Editing a nanobody against a PilZ domain protein

The starting design is a 113-residue nanobody (VHH) aimed at a PilZ domain-containing protein from unclassified Betaproteobacteria.

Target sequence: MRNRELRGEARISVRQRGTLKAEIDWFPCLIQDMSGSGFLVLCSREVVVGQVLDFRCELFPGKRLECKIEVRHVSDAGVGTRIVEIDQRGADLCQLYLQEQYSERLNRSG

Starting nanobody: DVQLQASGGGSVQAGGSLRLSCVASQNIDIILNMGWYRQVPGSQRERVALISRNLTVYAGSVEGRFTISRDNAKNSIYLQMNNLKPEDSAVYYCRALLDRVYWGQGTQVTVSS

In silico complex, binder last:
Amino acid sequence: MRNRELRGEARISVRQRGTLKAEIDWFPCLIQDMSGSGFLVLCSREVVVGQVLDFRCELFPGKRLECKIEVRHVSDAGVGTRIVEIDQRGADLCQLYLQEQYSERLNRSG
Amino acid sequence: DVQLQASGGGSVQAGGSLRLSCVASQNIDIILNMGWYRQVPGSQRERVALISRNLTVYAGSVEGRFTISRDNAKNSIYLQMNNLKPEDSAVYYCRALLDRVYWGQGTQVTVSS
């Protein structure tokens, strides 16, 4: 199971700002958790299941993740999404960020 | 298990340069997250630089002065440290993240003003 976290397969709770784009407008979101395949986000704009959004998040200083996500579910806990389009640099950036978040939790617990 | 052997530390005057090396005991093609951390006595280890494939990340305090690089054929990563400042004085540790975190032994860098 630990290799799942290092490969980015497990969800990790985060509190990270991002932005979403529907049609022509960008609007803010708060990332609640993430994995290598998707994000749980909070945003004030109404979204619907099946909607594809552009997503941006600065994961490290000067290093912005950009990808497309599809809304998979909407609930009081937030908007569950799946990554549907990401280039290799974005995928590498996401994997690096998740690995570092997991590694930082291990170091703090020790 | 991965063993990491760090070297290249030493004493230099402010403005000088050093190059740290870290050799891994296994093929680093499969170790995608490697990096350098540093620690001064009484503080936690802090991240200096990371490398994953061709993606690099630096602490703000070293951006533009330090360069991390990777040579898969030599199973090594490097940290080129230019324009060194007394604040860079620390024990530097190589790190690899695979199934767990692996640390090398430290190499001391001392920068005199």

Numbering runs sequentially along each chain, not by an antibody scheme. All structures and binding effects here are computed, and none is measured.

The binder sits mainly against a helical stretch of the target. Its Asn33, Tyr37, Arg47 and Arg95 surround the target's Glu100 with hydrogen bonds and salt bridges, while its Asn33, Leu50 and Leu55 rest on the target's Leu96. Binder Val57 touches target Phe60 on a strand. Each trial edits the parent, meaning the best design so far.

1. Q: Binder Thr56, in CDR2, makes a backbone hydrogen bond to target Lys63. Is T56E likely to harm binding? A: No, it is likely neutral, and the parent stays. Glutamate keeps the same bond, which probably depends little on the side chain.

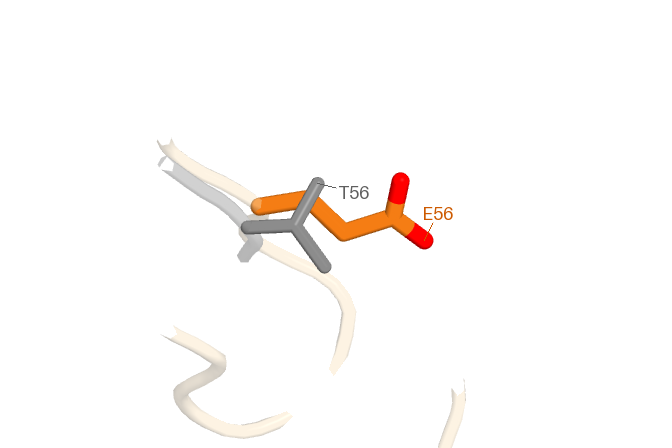
T56E, with no target residue near enough to draw; close-ups show old side chains in gray, new ones in orange and target residues in blue. Throughout, dashed lines are the polar contacts of just the one model drawn; the text goes by what most predictions agree on, which may be fewer bonds.

2. Q: Binder Leu50, in CDR2, packs against target Leu96 and Glu100. Does L50F weaken or strengthen the grip? A: It is predicted to weaken it greatly, and is dropped. The model finds no reliable binding position, perhaps because a rigid ring is too bulky for this central spot.

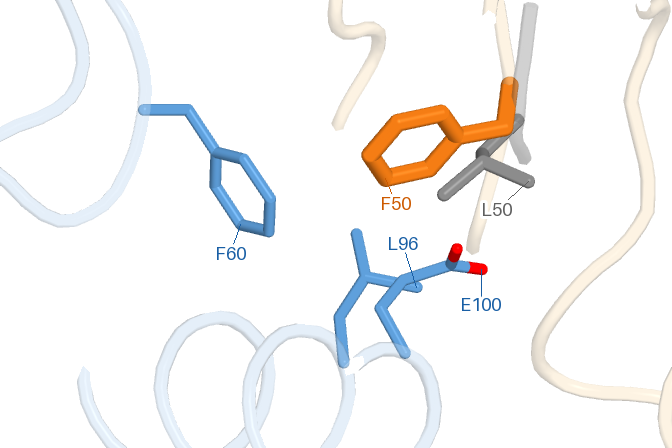
L50F beside target Phe60, Leu96 and Glu100.

3. Q: Binder Leu32, in CDR1, has no lasting contact with the target. Does L32F affect binding? A: It seems to: predicted binding improves greatly, and this becomes the parent. The ring lies against target Asp92, Gln95 and Leu96, apparently covering helix surface that leucine leaves open.

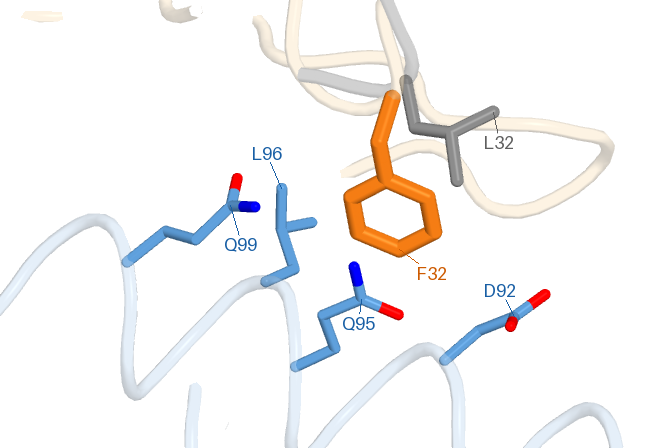
L32F with target Asp92, Gln95, Leu96 and Gln99.

4. Q: Binder Phe32 covers that patch, Arg53 in CDR2 forms a salt bridge with target Asp92, and Asp99 in CDR3 bonds backbone to backbone with target Met1. Could F32K, R53K and D99R together cost some grip? A: Yes, the modelled grip loosens, so the parent stays. Lys53 and Arg99 keep their predecessors' bonds, but Lys32 finds no stable partner. Binder Asn33 also leaves target Leu96, and binder Leu55 leaves Asp92. Losing the ring is a plausible cause, though the edits are not separated.

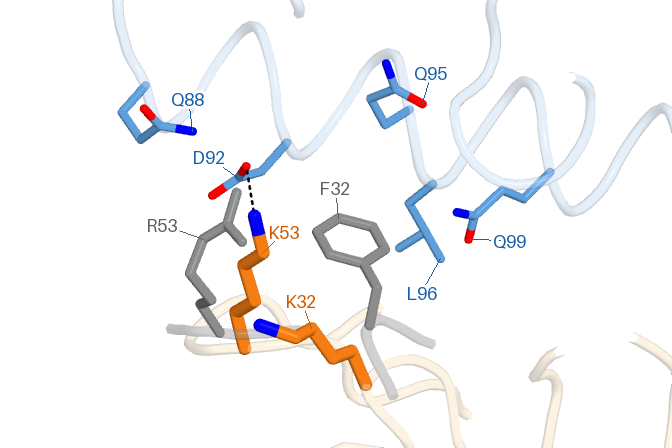
F32K and R53K near target Gln88, Asp92, Gln95 and Leu96.

5. Q: With R53Q alone, replacing the arginine paired with target Asp92, would the binder hold more firmly? A: No, less firmly in the prediction, and the edit is discarded. Neutral glutamine makes no lasting contact, and binder Leu97 loses touch with target Ser103. The charge pair seems useful in this parent.

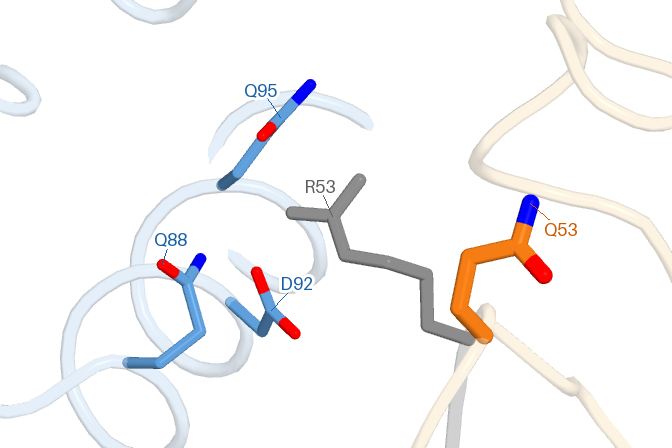
R53Q with target Gln88, Asp92 and Gln95.

6. Q: Binder Leu50 touches target Leu96 and Glu100, Arg53 pairs with Asp92, and Asp99 bonds to Met1. What affinity change is expected from L50E, R53S and D99Y together? A: A large predicted decrease, so none is kept. No dependable complex emerges. Putting an acid beside Glu100 and removing a salt bridge could both hurt, but no single edit can be blamed.

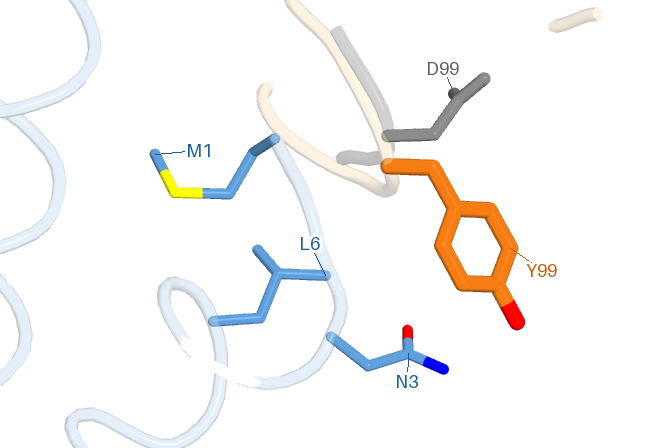
D99Y, laid onto the parent's pose, near target Met1, Asn3 and Leu6.

7. Q: Binder Leu97, in CDR3, rests against target Met1, Gln99 and Ser103. Is L97R likely to be harmful? A: Yes, it likely harms binding, and leucine stays. Arginine offers a hydrogen bond to Ser103, which apparently cannot make up for the lost packing.

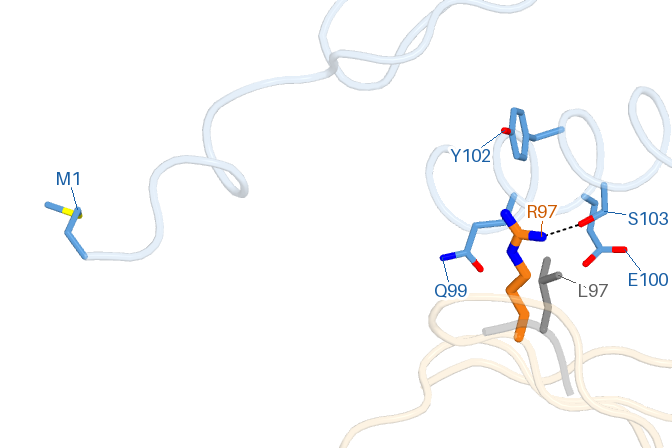
L97R among target Met1, Gln99, Tyr102 and Ser103.

8. Q: Does L50I, at the binder leucine touching target Leu96 and Glu100, weaken or strengthen the grip? A: Neither: the computed grip is essentially unchanged, and the parent stands. Isoleucine keeps both contacts and adds target Phe60, while binder Leu97 loses Ser103. A nonpolar side chain of the same size seems to fit.

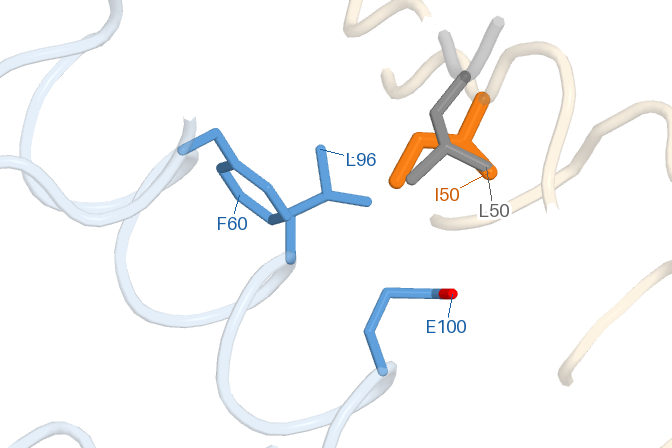
L50I beside target Phe60, Leu96 and Glu100.

9. Q: Does L97W, replacing the binder leucine on target Met1, Gln99 and Ser103, affect binding? A: It seems to: predicted binding weakens sharply, and the edit is dropped. Tryptophan lies on target Gln99 and Tyr102. Binder Asn33, Arg47 and Ser52 gain contacts, but Phe32 loses its whole patch. The large ring may shift the binder enough to lift CDR1 away.

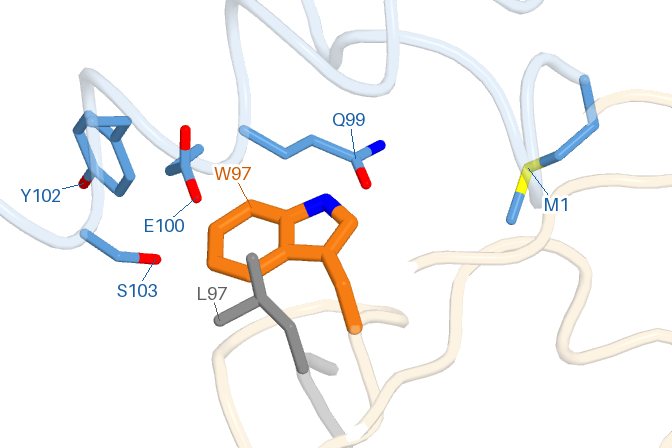
L97W among target Met1, Gln99, Tyr102 and Ser103.

10. Q: In the binder's CDR2, Asn54 has no regular partner and Leu55 packs against target Asp92, Leu93 and Leu96. In CDR3, Val101 grazes target Ser103. Could N54L, L55N and V101R together cost some grip? A: No, the modelled grip tightens, and all three enter the parent. Leu54 lies against target Gln88, Arg89 and Asp92, with backbone hydrogen bonds to the last two. Asn55 bonds to Asp92 and the Arg89 backbone while touching Leu93. Arg101 bonds to Ser103 and reaches Asn107.

Binder Ser52 also gains a bond to target Asp92 and contact with Leu96, and binder Leu50 reaches Phe60, though Arg53 loses its salt bridge. The wider hydrogen-bond network may outweigh that loss, but the credit belongs to the edits as a set.

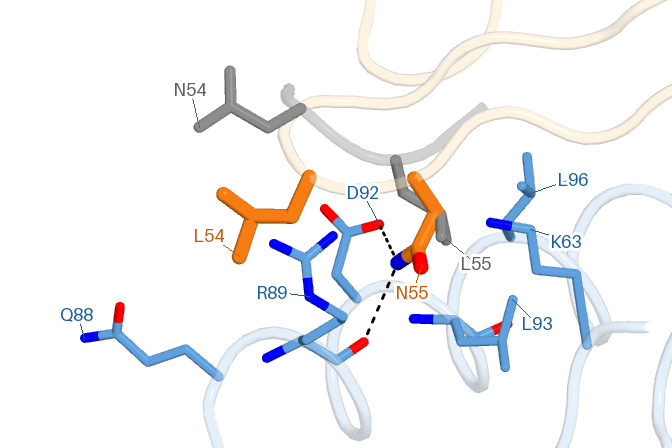
L55N and N54L with target Gln88, Arg89, Asp92, Leu93 and Leu96.

11. Q: Binder Leu98, in CDR3, only brushes target Leu6. With L98K, would the binder hold more firmly? A: Yes, it is predicted to, and this becomes the parent. Lysine merely grazes target Met1 and Leu6, so the contacts do not explain the gain.

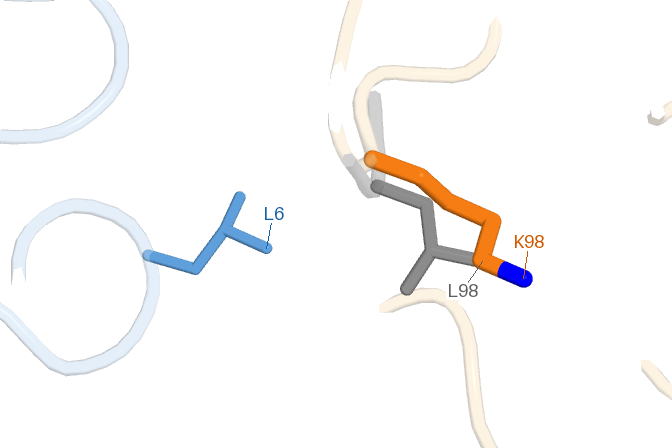
L98K near target Leu6.

12. Q: Binder Asn55 bonds to target Asp92 and the Arg89 backbone, and touches Leu93. What affinity change is expected from N55L? A: A large predicted decrease, so asparagine stays. Leucine packs against Asp92 and Leu93 but loses both hydrogen bonds. Binder Ser52 and the Arg53 backbone lose theirs to Asp92 too. This isolated reversal suggests that Asn55 organizes the loop's network.

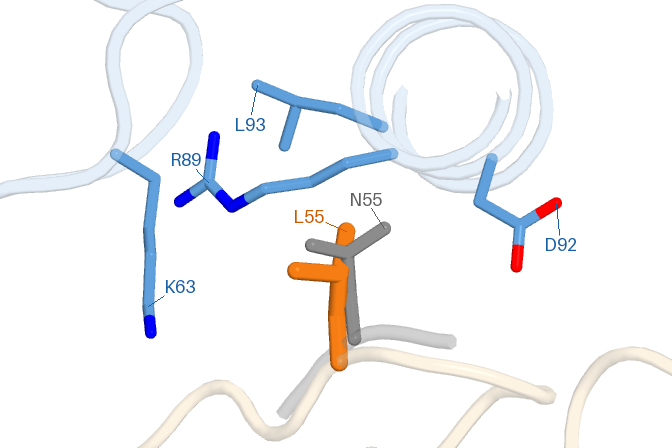
N55L with target Lys63, Arg89, Asp92 and Leu93.

13. Q: Binder Ser52, in CDR2, bonds to target Asp92 and touches Leu96. Is S52Y likely to be harmful? A: Yes, it likely harms binding, and is not kept. Tyrosine covers Asp92, Gln95 and Leu96, and binder Arg53 regains its salt bridge, but Phe32 loses those same three residues. The two rings appear to compete for one patch.

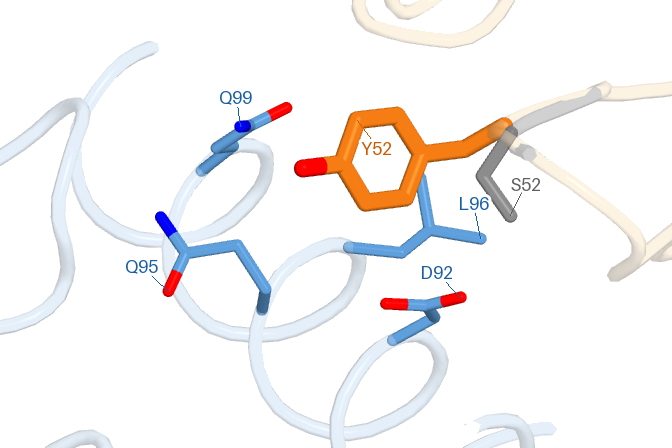
S52Y with target Asp92, Gln95, Leu96 and Gln99.

14. Q: Binder Phe32 now lies across target Asp92, Gln95, Leu96 and Gln99. Does F32D weaken or strengthen the grip? A: It weakens the predicted grip, so the parent stays. Aspartate holds no lasting contact, although binder Asn55 adds a backbone bond to Asp92. A short acid probably covers too little surface and may be repelled by Asp92.

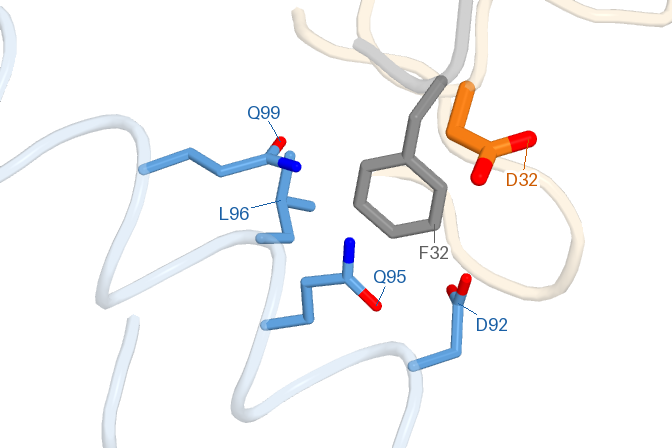
F32D near target Asp92, Gln95, Leu96 and Gln99.

15. Q: Does F32Y, which adds a hydroxyl to the binder ring on that same patch, affect binding? A: It seems to: modelled binding weakens, and phenylalanine stays. Tyrosine fails to settle on the target, and binder Asn55 gains a backbone bond to Asp92 as Arg53 loses one. The hydroxyl may lack room or a partner, but the contacts do not show why.

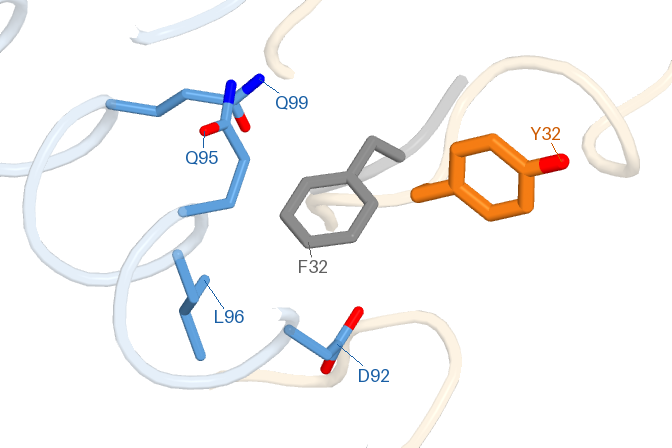
F32Y near target Asp92, Gln95, Leu96 and Gln99.

16. Q: Could N55R, replacing the binder asparagine that links target Arg89, Asp92 and Leu93, cost some grip? A: Yes, the predicted grip loosens greatly, and the edit is dropped. The model gives no trustworthy placement. Arginine could in principle pair with Asp92, but is probably too long to reproduce asparagine's close bonds.

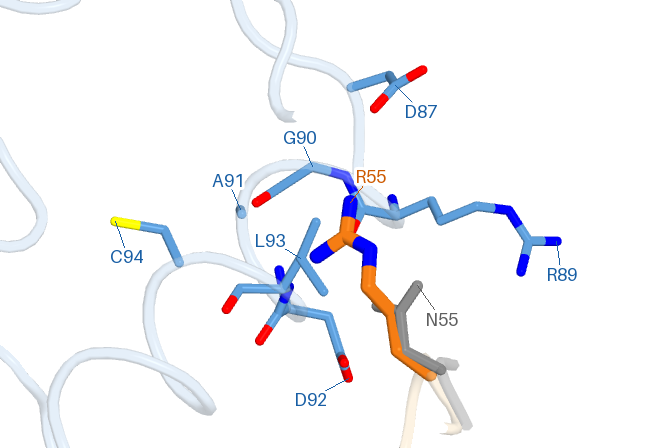
N55R, laid onto the parent's pose, with target Arg89, Gly90, Asp92 and Leu93.

The best design comes from trial 11 and carries L32F, N54L, L55N, L98K and V101R. It is predicted to bind far better than the start, with a confidently modelled interface.

Final nanobody: DVQLQASGGGSVQAGGSLRLSCVASQNIDIIFNMGWYRQVPGSQRERVALISRLNTVYAGSVEGRFTISRDNAKNSIYLQMNNLKPEDSAVYYCRALKDRRYWGQGTQVTVSS

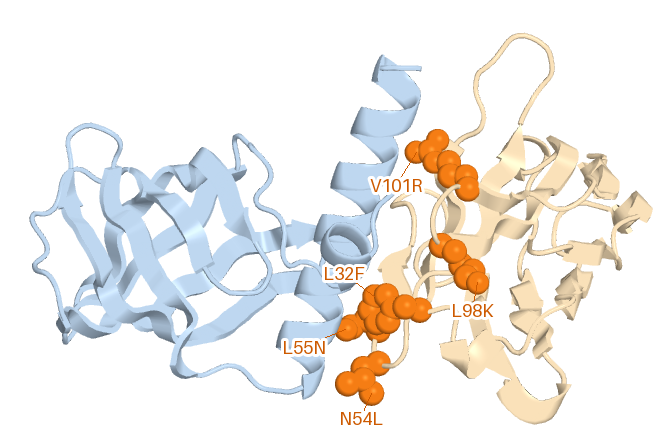
The final complex, with the target pale blue, the binder pale orange and side chains that differ from the start as orange spheres.

The predictions favor a binder that follows the target's helical face from Gln88 to Asn107. On the patch around target Gln95 and Leu96, they favor phenylalanine at binder position 32 over leucine, tyrosine or aspartate. Around target Arg89 and Asp92, they favor hydrogen bonds from small polar side chains, Ser52 and Asn55, in a loop that also carries Leu54. Arg53 is preferred to glutamine while it forms its salt bridge.

Target Glu100 keeps polar and basic partners in binder Asn33, Tyr37, Arg47 and Arg95, though no trial edits these. Binder position 50 suits leucine or isoleucine, and position 97 suits leucine. Lysine is favored at 98 for unclear reasons, while Arg101 is supported only as part of a set.

The predictions argue against large rings at binder positions 50, 52 and 97, arginine at 55 or 97, and leucine at 55 once the loop's network has formed. Added contacts do not appear to pay when they displace Phe32.